Redesigning a minibinder against Rhizopus MYG1

The starting design is a helical minibinder of 91 residues that lays its first and third helices against its target, the MYG1 protein from Rhizopus.

Target sequence: MELEQFEKASVLVGQEFHQHLDEIMMSWIPSRQLVQKAFQNRFKHHKSGKMIVLDTFCPWSDHLSVIDTNNVLYVIYPATEHDWRVQCVKKRGSLFESRHPLPRRWRGLSTERLRQITNLETAMFVHASGFIGGCKNYSDAMKMAEMALKTA

Starting design: SEEIRKEQIKQLKEAKKELREFILKLLSFFQKKAEKDGDENSPNAQWARQLAELAKEVDEVPEDNPVDMYAMLSHIKGMAMQVLEDARKSR

The predicted pose of the binder on its target:
Amino acid sequence: MELEQFEKASVLVGQEFHQHLDEIMMSWIPSRQLVQKAFQNRFKHHKSGKMIVLDTFCPWSDHLSVIDTNNVLYVIYPATEHDWRVQCVKKRGSLFESRHPLPRRWRGLSTERLRQITNLETAMFVHASGFIGGCKNYSDAMKMAEMALKTA
Amino acid sequence: SEEIRKEQIKQLKEAKKELREFILKLLSFFQKKAEKDGDENSPNAQWARQLAELAKEVDEVPEDNPVDMYAMLSHIKGMAMQVLEDARKSR
């Protein structure tokens, strides 16, 4: 009973926080249209259809979950003009767990070690949880996603 | 757009503080339950330790661009919410 009331209030706070983050990241183009187009074009970037590419960042997660049943594993997008990210799509029904996380042996490494083990000259990092990685150009971000796709 | 980016970072810094405060409230809740359990390996004690680590992770979120801040804060929020879900399922 006490836990249930605390949980209910905490869920509402979490939902408000999510909406607030999305509002901060306002897009000049409706995020739904951007995500829908990226999904429709997914085979142009990779034959697997397992990744989508956003030409510009937007809050994509909620829109992708409506459009895609369980096909996409990675979203590739720019963080800056030159910095590109590979972010894992969460499992349906999970609050944080990736469908297919980035390889464990890449996580938390220094930039130098990551570049050595992947042979990606512009790789910058893979987060300790494996949910996101970064490269300094699009080509290496796509290669990172391709390599991750082929791991167990 | 540089001015938009600076404003986004300013607002995301405030959101970072809000998330930290939220996680600390969750931590306090589970710490109190863990004290009643009297067992450092109880589920409540384990959840409290996870939340303490998440609060540390919030503090470590880089503030150099808004896209990365958004992604990191969203992920940490999701992990915190998973602790609540795990606790709910354990009843």

Binder helix 1 follows a mostly hydrophobic stripe on the target's N-terminal helix, from L3 and F6 through V13 and F17 to I24. Binder helix 3 runs along the same helix and also reaches target R85, on a strand, and target F96, S129 and F131, in loops. All structures and outcomes here come from predicting and scoring complexes, not from measurement. Each variant is made from the best design so far, the incumbent, and compared with it.

The first variant, F22→W with H75→V, is far inferior by the score. Binder F22 rests against target S10 and V13, which tryptophan only grazes. Valine at binder position 75 still meets target F131 but cannot make histidine's hydrogen bond to target S129. Either loss could be responsible.

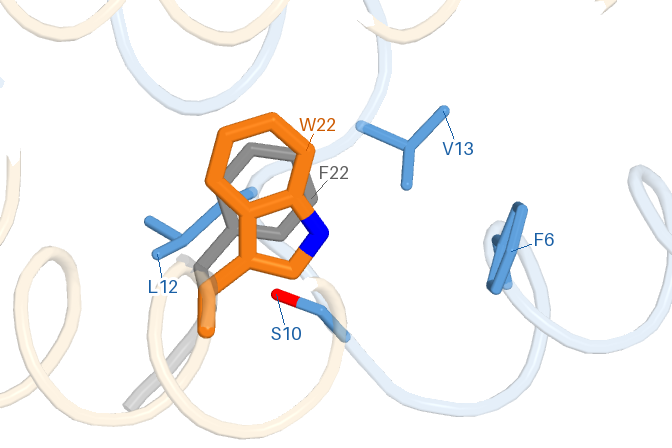
F22→W near target S10 and V13, with the old side chain gray, the new one orange and target residues blue. Dashes in these pictures mark polar contacts in a single prediction; the description keeps to bonds found in a majority of the models.

Combining E18→W, F22→S and P66→L gives an inferior score. Binder W18 makes fuller contact with target E16, F17 and H20, and L66 meets target M25 as proline does. The small serine, however, leaves target S10 and hardly reaches V13, which may outweigh the gains.

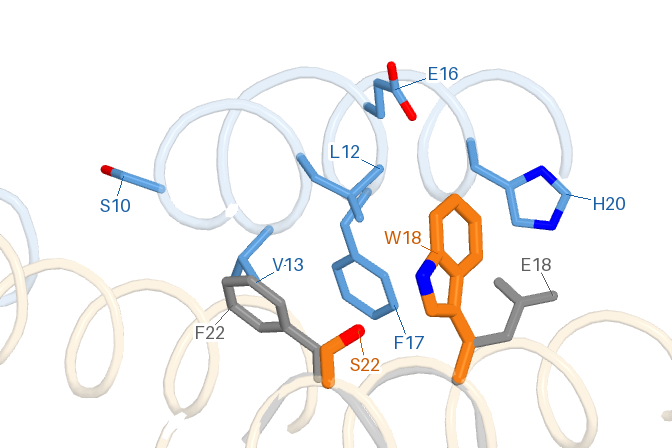
E18→W and F22→S beside target S10, V13, E16, F17 and H20.

The variant with Q8→R, E18→Q and M79→K is superior by the score and becomes the incumbent. In binder helix 1, Q8 hydrogen bonds to the backbone of target I24; arginine extends this to M25 and M26. Its long side chain, rich in hydrogen bond donors, suits the carbonyls exposed where a helix ends. Contacts at the other edited positions are unchanged, so R8 is the likeliest contributor, though it is not tested alone.

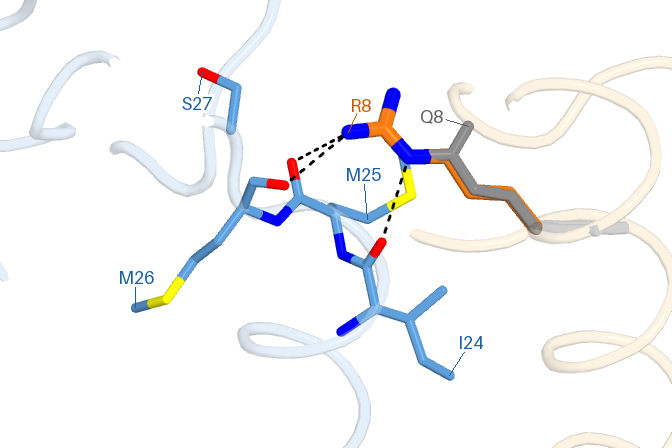
Q8→R with target I24, M25, M26 and S27.

Pairing K25→R with H75→R proves far inferior. Binder position 25 stays at the margin, brushing target V13 instead of F6. Binder R75 gains a hydrogen bond to the backbone of target F96 but loses the one to S129, and binder R88 leaves target E7. These losses may contribute to the decline.

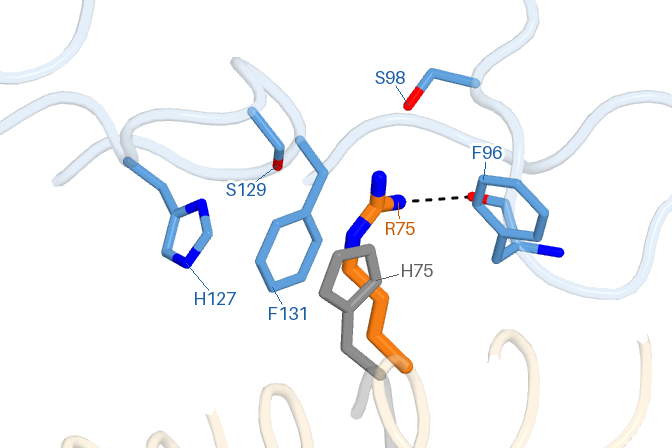
H75→R among target F96, S129 and F131.

With L12→V, A15→L and E85→R, the design is inferior by the score. Binder L15 reaches target F17, H20, L21 and I24, and binder R85 bonds to the backbone of target G93. Yet binder position 12 trades target I24 for W28, and R8 loses its backbone bonds to target I24 and M25. The new contacts seem to come at the expense of more useful ones.

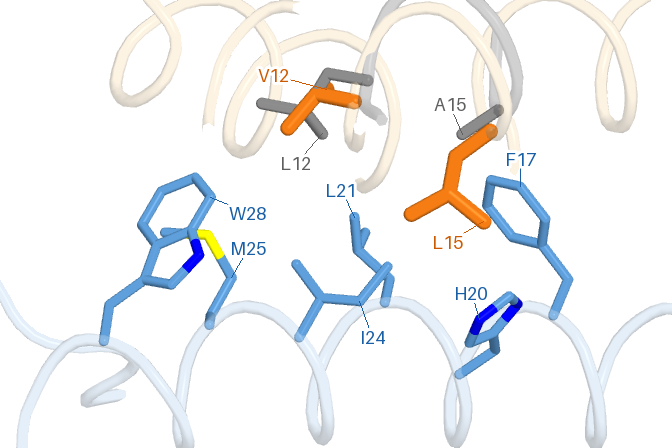
A15→L and L12→V near target F17, H20, L21, I24 and W28.

The set F30→Y, E53→Q and H75→R scores as superior, and all three edits are carried forward. Binder Y30 hydrogen bonds to target E7, whereas phenylalanine, lacking the hydroxyl, has no stable contact. Position 53, in binder helix 2, stays off the interface. This time binder R75 bonds to both target S129 and the F96 backbone. The same arginine thus appears in a loss and a gain, and its value may depend on keeping the S129 bond.

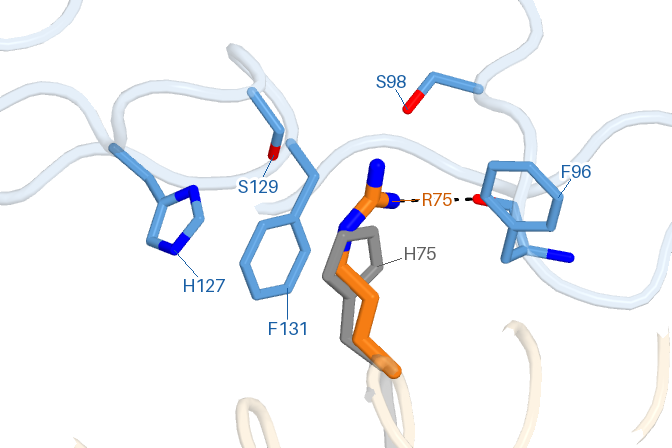
H75→R beside target F96, H127, S129 and F131.

Introducing L19→F, F22→H and R91→N makes the score far inferior. Binder F19 adds contact with target V13, but the more polar H22 slips off target S10. At the binder's C-terminus, the short, neutral N91 gives up contact with target L3 and the salt bridge to E7. Binder Y30 also loses its bond to E7, so a looser hold on that glutamate is a plausible cause.

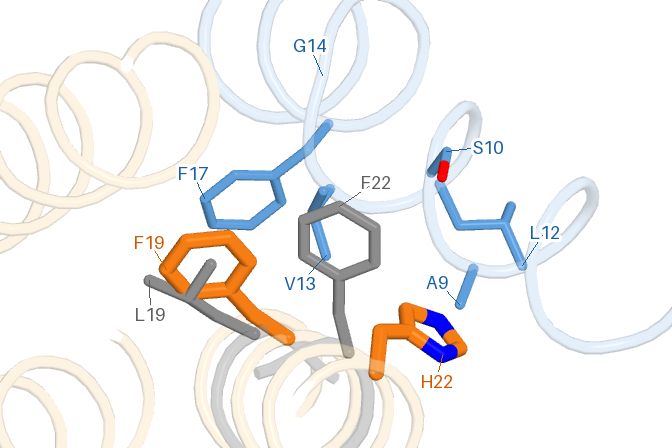
F22→H and L19→F with target S10, L12, V13 and F17.

A variant carrying A71→E, K77→Q and L84→M, all in helix 3, is also far inferior. Binder Q77 exchanges a hydrogen bond to target H18 for one to the G14 backbone, while M84 keeps target S10 but loses E7 and V11. Binder E71 bonds to target Q87 but brings a charge against target F57, where shedding water could be costly.

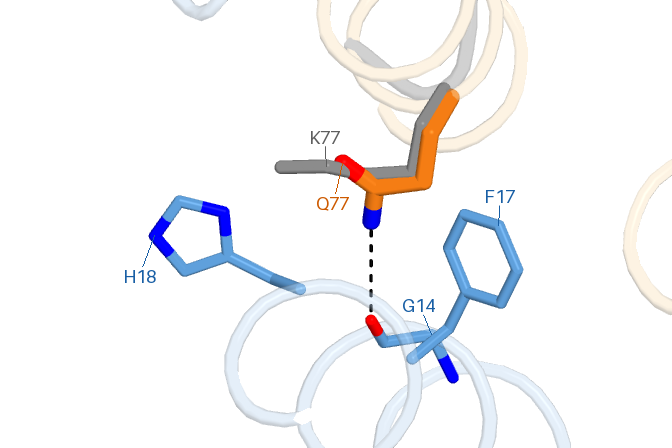
K77→Q near target G14, F17 and H18.

Together, A71→G and K77→A are far inferior to the incumbent. Binder A77 still touches target F17 and H18, but its methyl group offers no hydrogen bond. Binder G71 only skims target F131, and glycine tends to destabilize helices, so both edits may do harm.

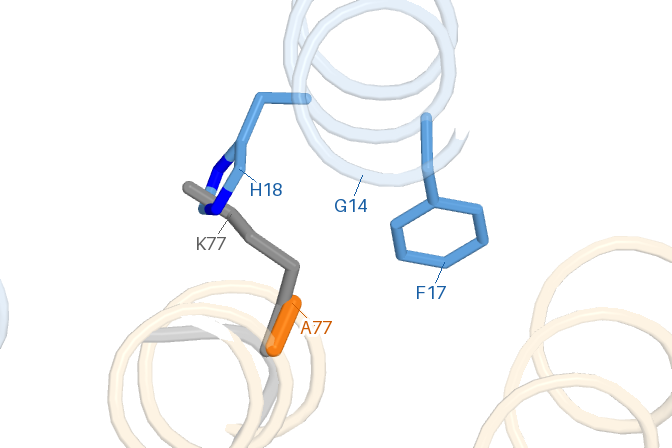
K77→A beside target G14, F17 and H18.

The edits Y30→F, K79→M and A87→V yield a far inferior score. Binder F30 and V87 both meet target L3, and position 79 stays against target F96. Removing the tyrosine hydroxyl, however, removes its bond to target E7, and binder R8 loses its bond to target M26. Added hydrophobic contact apparently does not make up for these polar links.

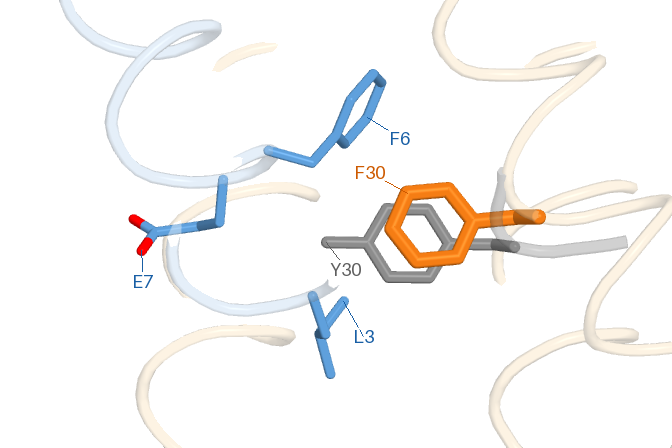
Y30→F with target L3, F6 and E7.

The score is likewise far inferior for Y30→D with P66→L. Binder D30 has no lasting contact and, being short and negative, is a poor partner for target E7. Binder L66 still meets target M25, but R8 loses its bonds to the backbone of target M25 and M26. Both ends of helix 1 therefore lose hydrogen bonds, which may explain the drop.

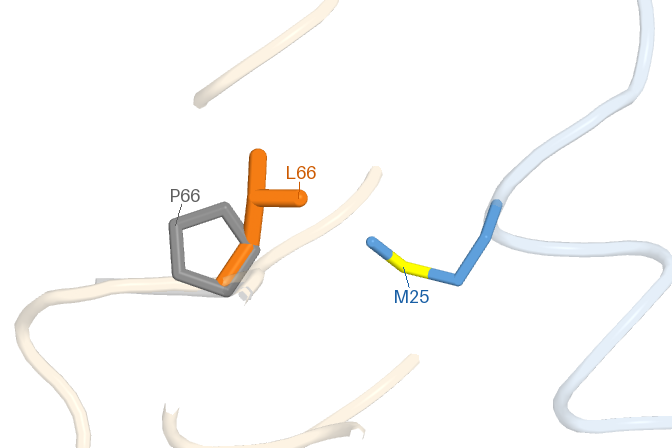
P66→L next to target M25.

Making L73→F and K77→N gives a design that is superior by the score, and it becomes the incumbent. In binder helix 3, F73 keeps leucine's contact with target L21 and adds F17, a natural partner for an aromatic ring. Binder N77 bonds to the backbone of target G14 in place of H18. Glutamine makes that same bond in an earlier, far inferior variant, so the bond alone does not ensure a gain.

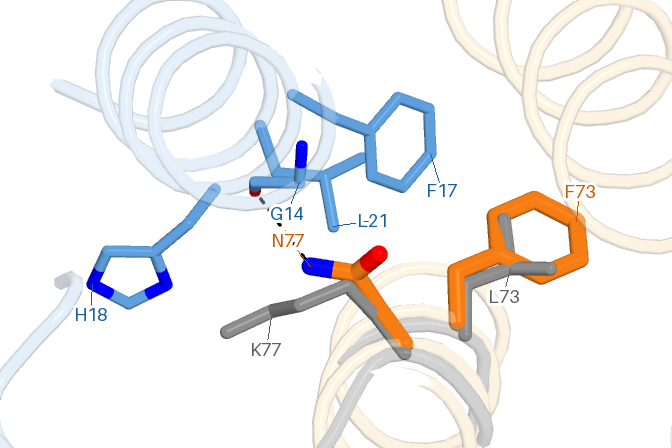
K77→N and L73→F among target G14, F17, H18 and L21.

The combination R8→A, Y70→L and L84→D is far inferior. Binder A8 touches target W28 but forfeits arginine's backbone bonds. Binder L70 retains target L21, M25 and F57 while losing P59 and tyrosine's hydrogen bond to D22. Binder D84 bonds to target S10 but abandons E7 and V11. With losses at every edited site, the blame cannot be assigned to one.

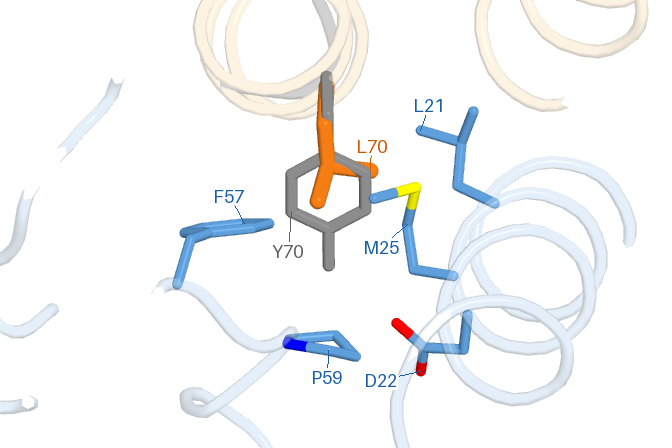
Y70→L with target L21, D22, M25, F57 and P59.

A far inferior score follows F22→Y, D68→V and K79→Q. Binder Y22 keeps phenylalanine's contacts and adds a bond to the backbone of target S10, and Q79 remains on target F96. Valine at binder position 68 erases the salt bridge to target R85. That is the most evident suspect, although a cost from the other edits cannot be excluded.

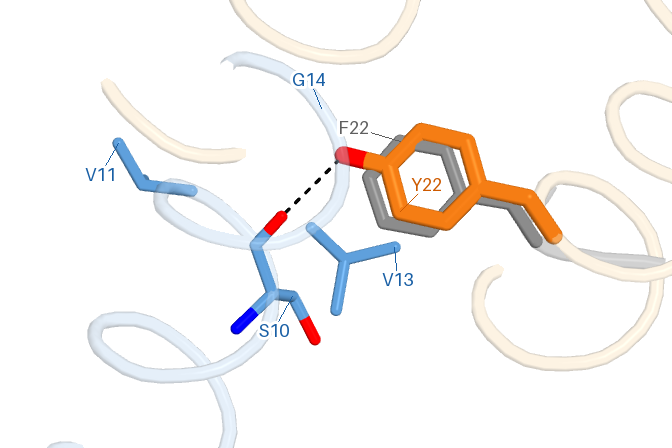
F22→Y near target S10, V11, V13 and G14.

The variant L19→N, F22→N and R75→K scores as far inferior. Binder N19 still meets target F17, but N22 keeps only a faint contact with target V13, and both put polar amides on a largely hydrophobic surface. Binder K75 holds the backbone of target F96 without bonding to S129, a loss shared by the other inferior variants at this position.

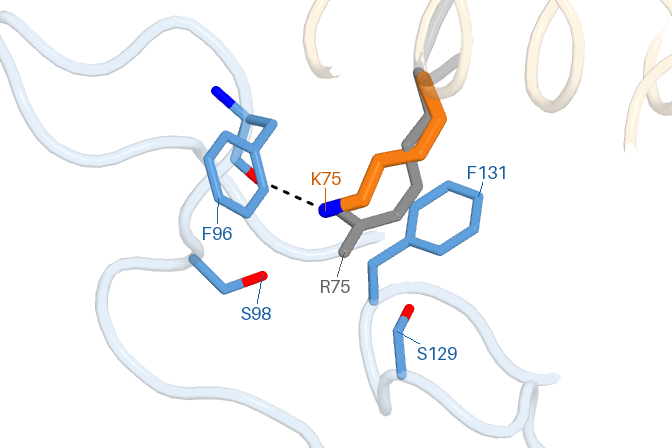
R75→K beside target F96, S129 and F131.

With R8→S and F73→Y, the result is far inferior by the score. Binder S8 bonds to target W28 but seems too short to reach the backbone that arginine engages. Binder Y73 keeps target L21 and loses F17, perhaps because accommodating the hydroxyl shifts the ring.

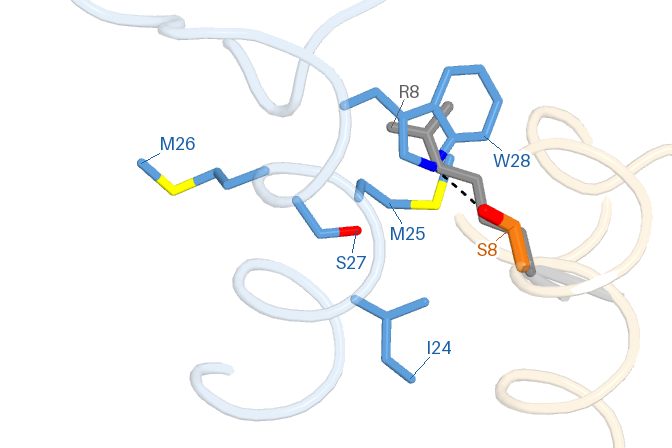
R8→S with target I24, M25, M26 and W28.

The best design overall carries Q8→R, E18→Q, F30→Y, E53→Q, L73→F, H75→R, K77→N and M79→K. It is far superior to the start by the score, and its interface is predicted with confidence.

Final design: SEEIRKERIKQLKEAKKQLREFILKLLSFYQKKAEKDGDENSPNAQWARQLAQLAKEVDEVPEDNPVDMYAMFSRINGKAMQVLEDARKSR

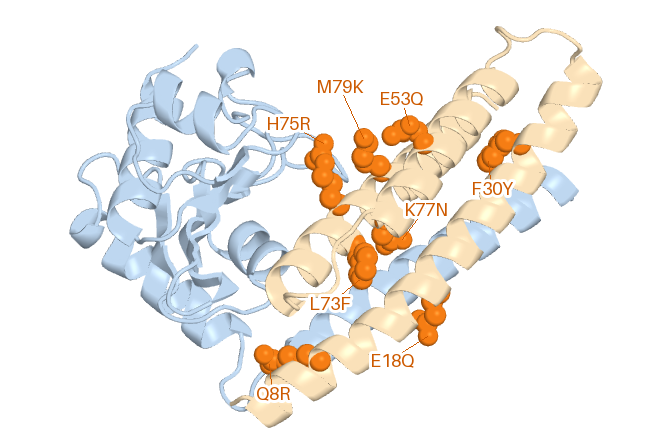
The final complex, with the target pale blue, the binder pale orange and side chains that differ from the start as orange spheres.

Against this target, the predictions favor a hydrophobic face along the N-terminal helix: binder L19 and F73 on target F17, binder F22 on target S10 and V13, and binder L84 on target V11. Binder Y70 combines a ring against target L21, M25 and F57 with a hydroxyl for D22. Around this core, they favor polar side chains that reach specific partners: binder R8 for the target backbone at I24 to M26, Y30 and R91 for target E7, D68 for target R85, N77 for the target G14 backbone, and R75 for both target S129 and the F96 backbone.

Because the edits come in groups, these preferences are inferences. The predictions disfavor variants that replace binder F22, shorten R8, strip the hydrogen bonds from binder positions 30, 75 or 77, or break a salt bridge, even when new contacts appear elsewhere.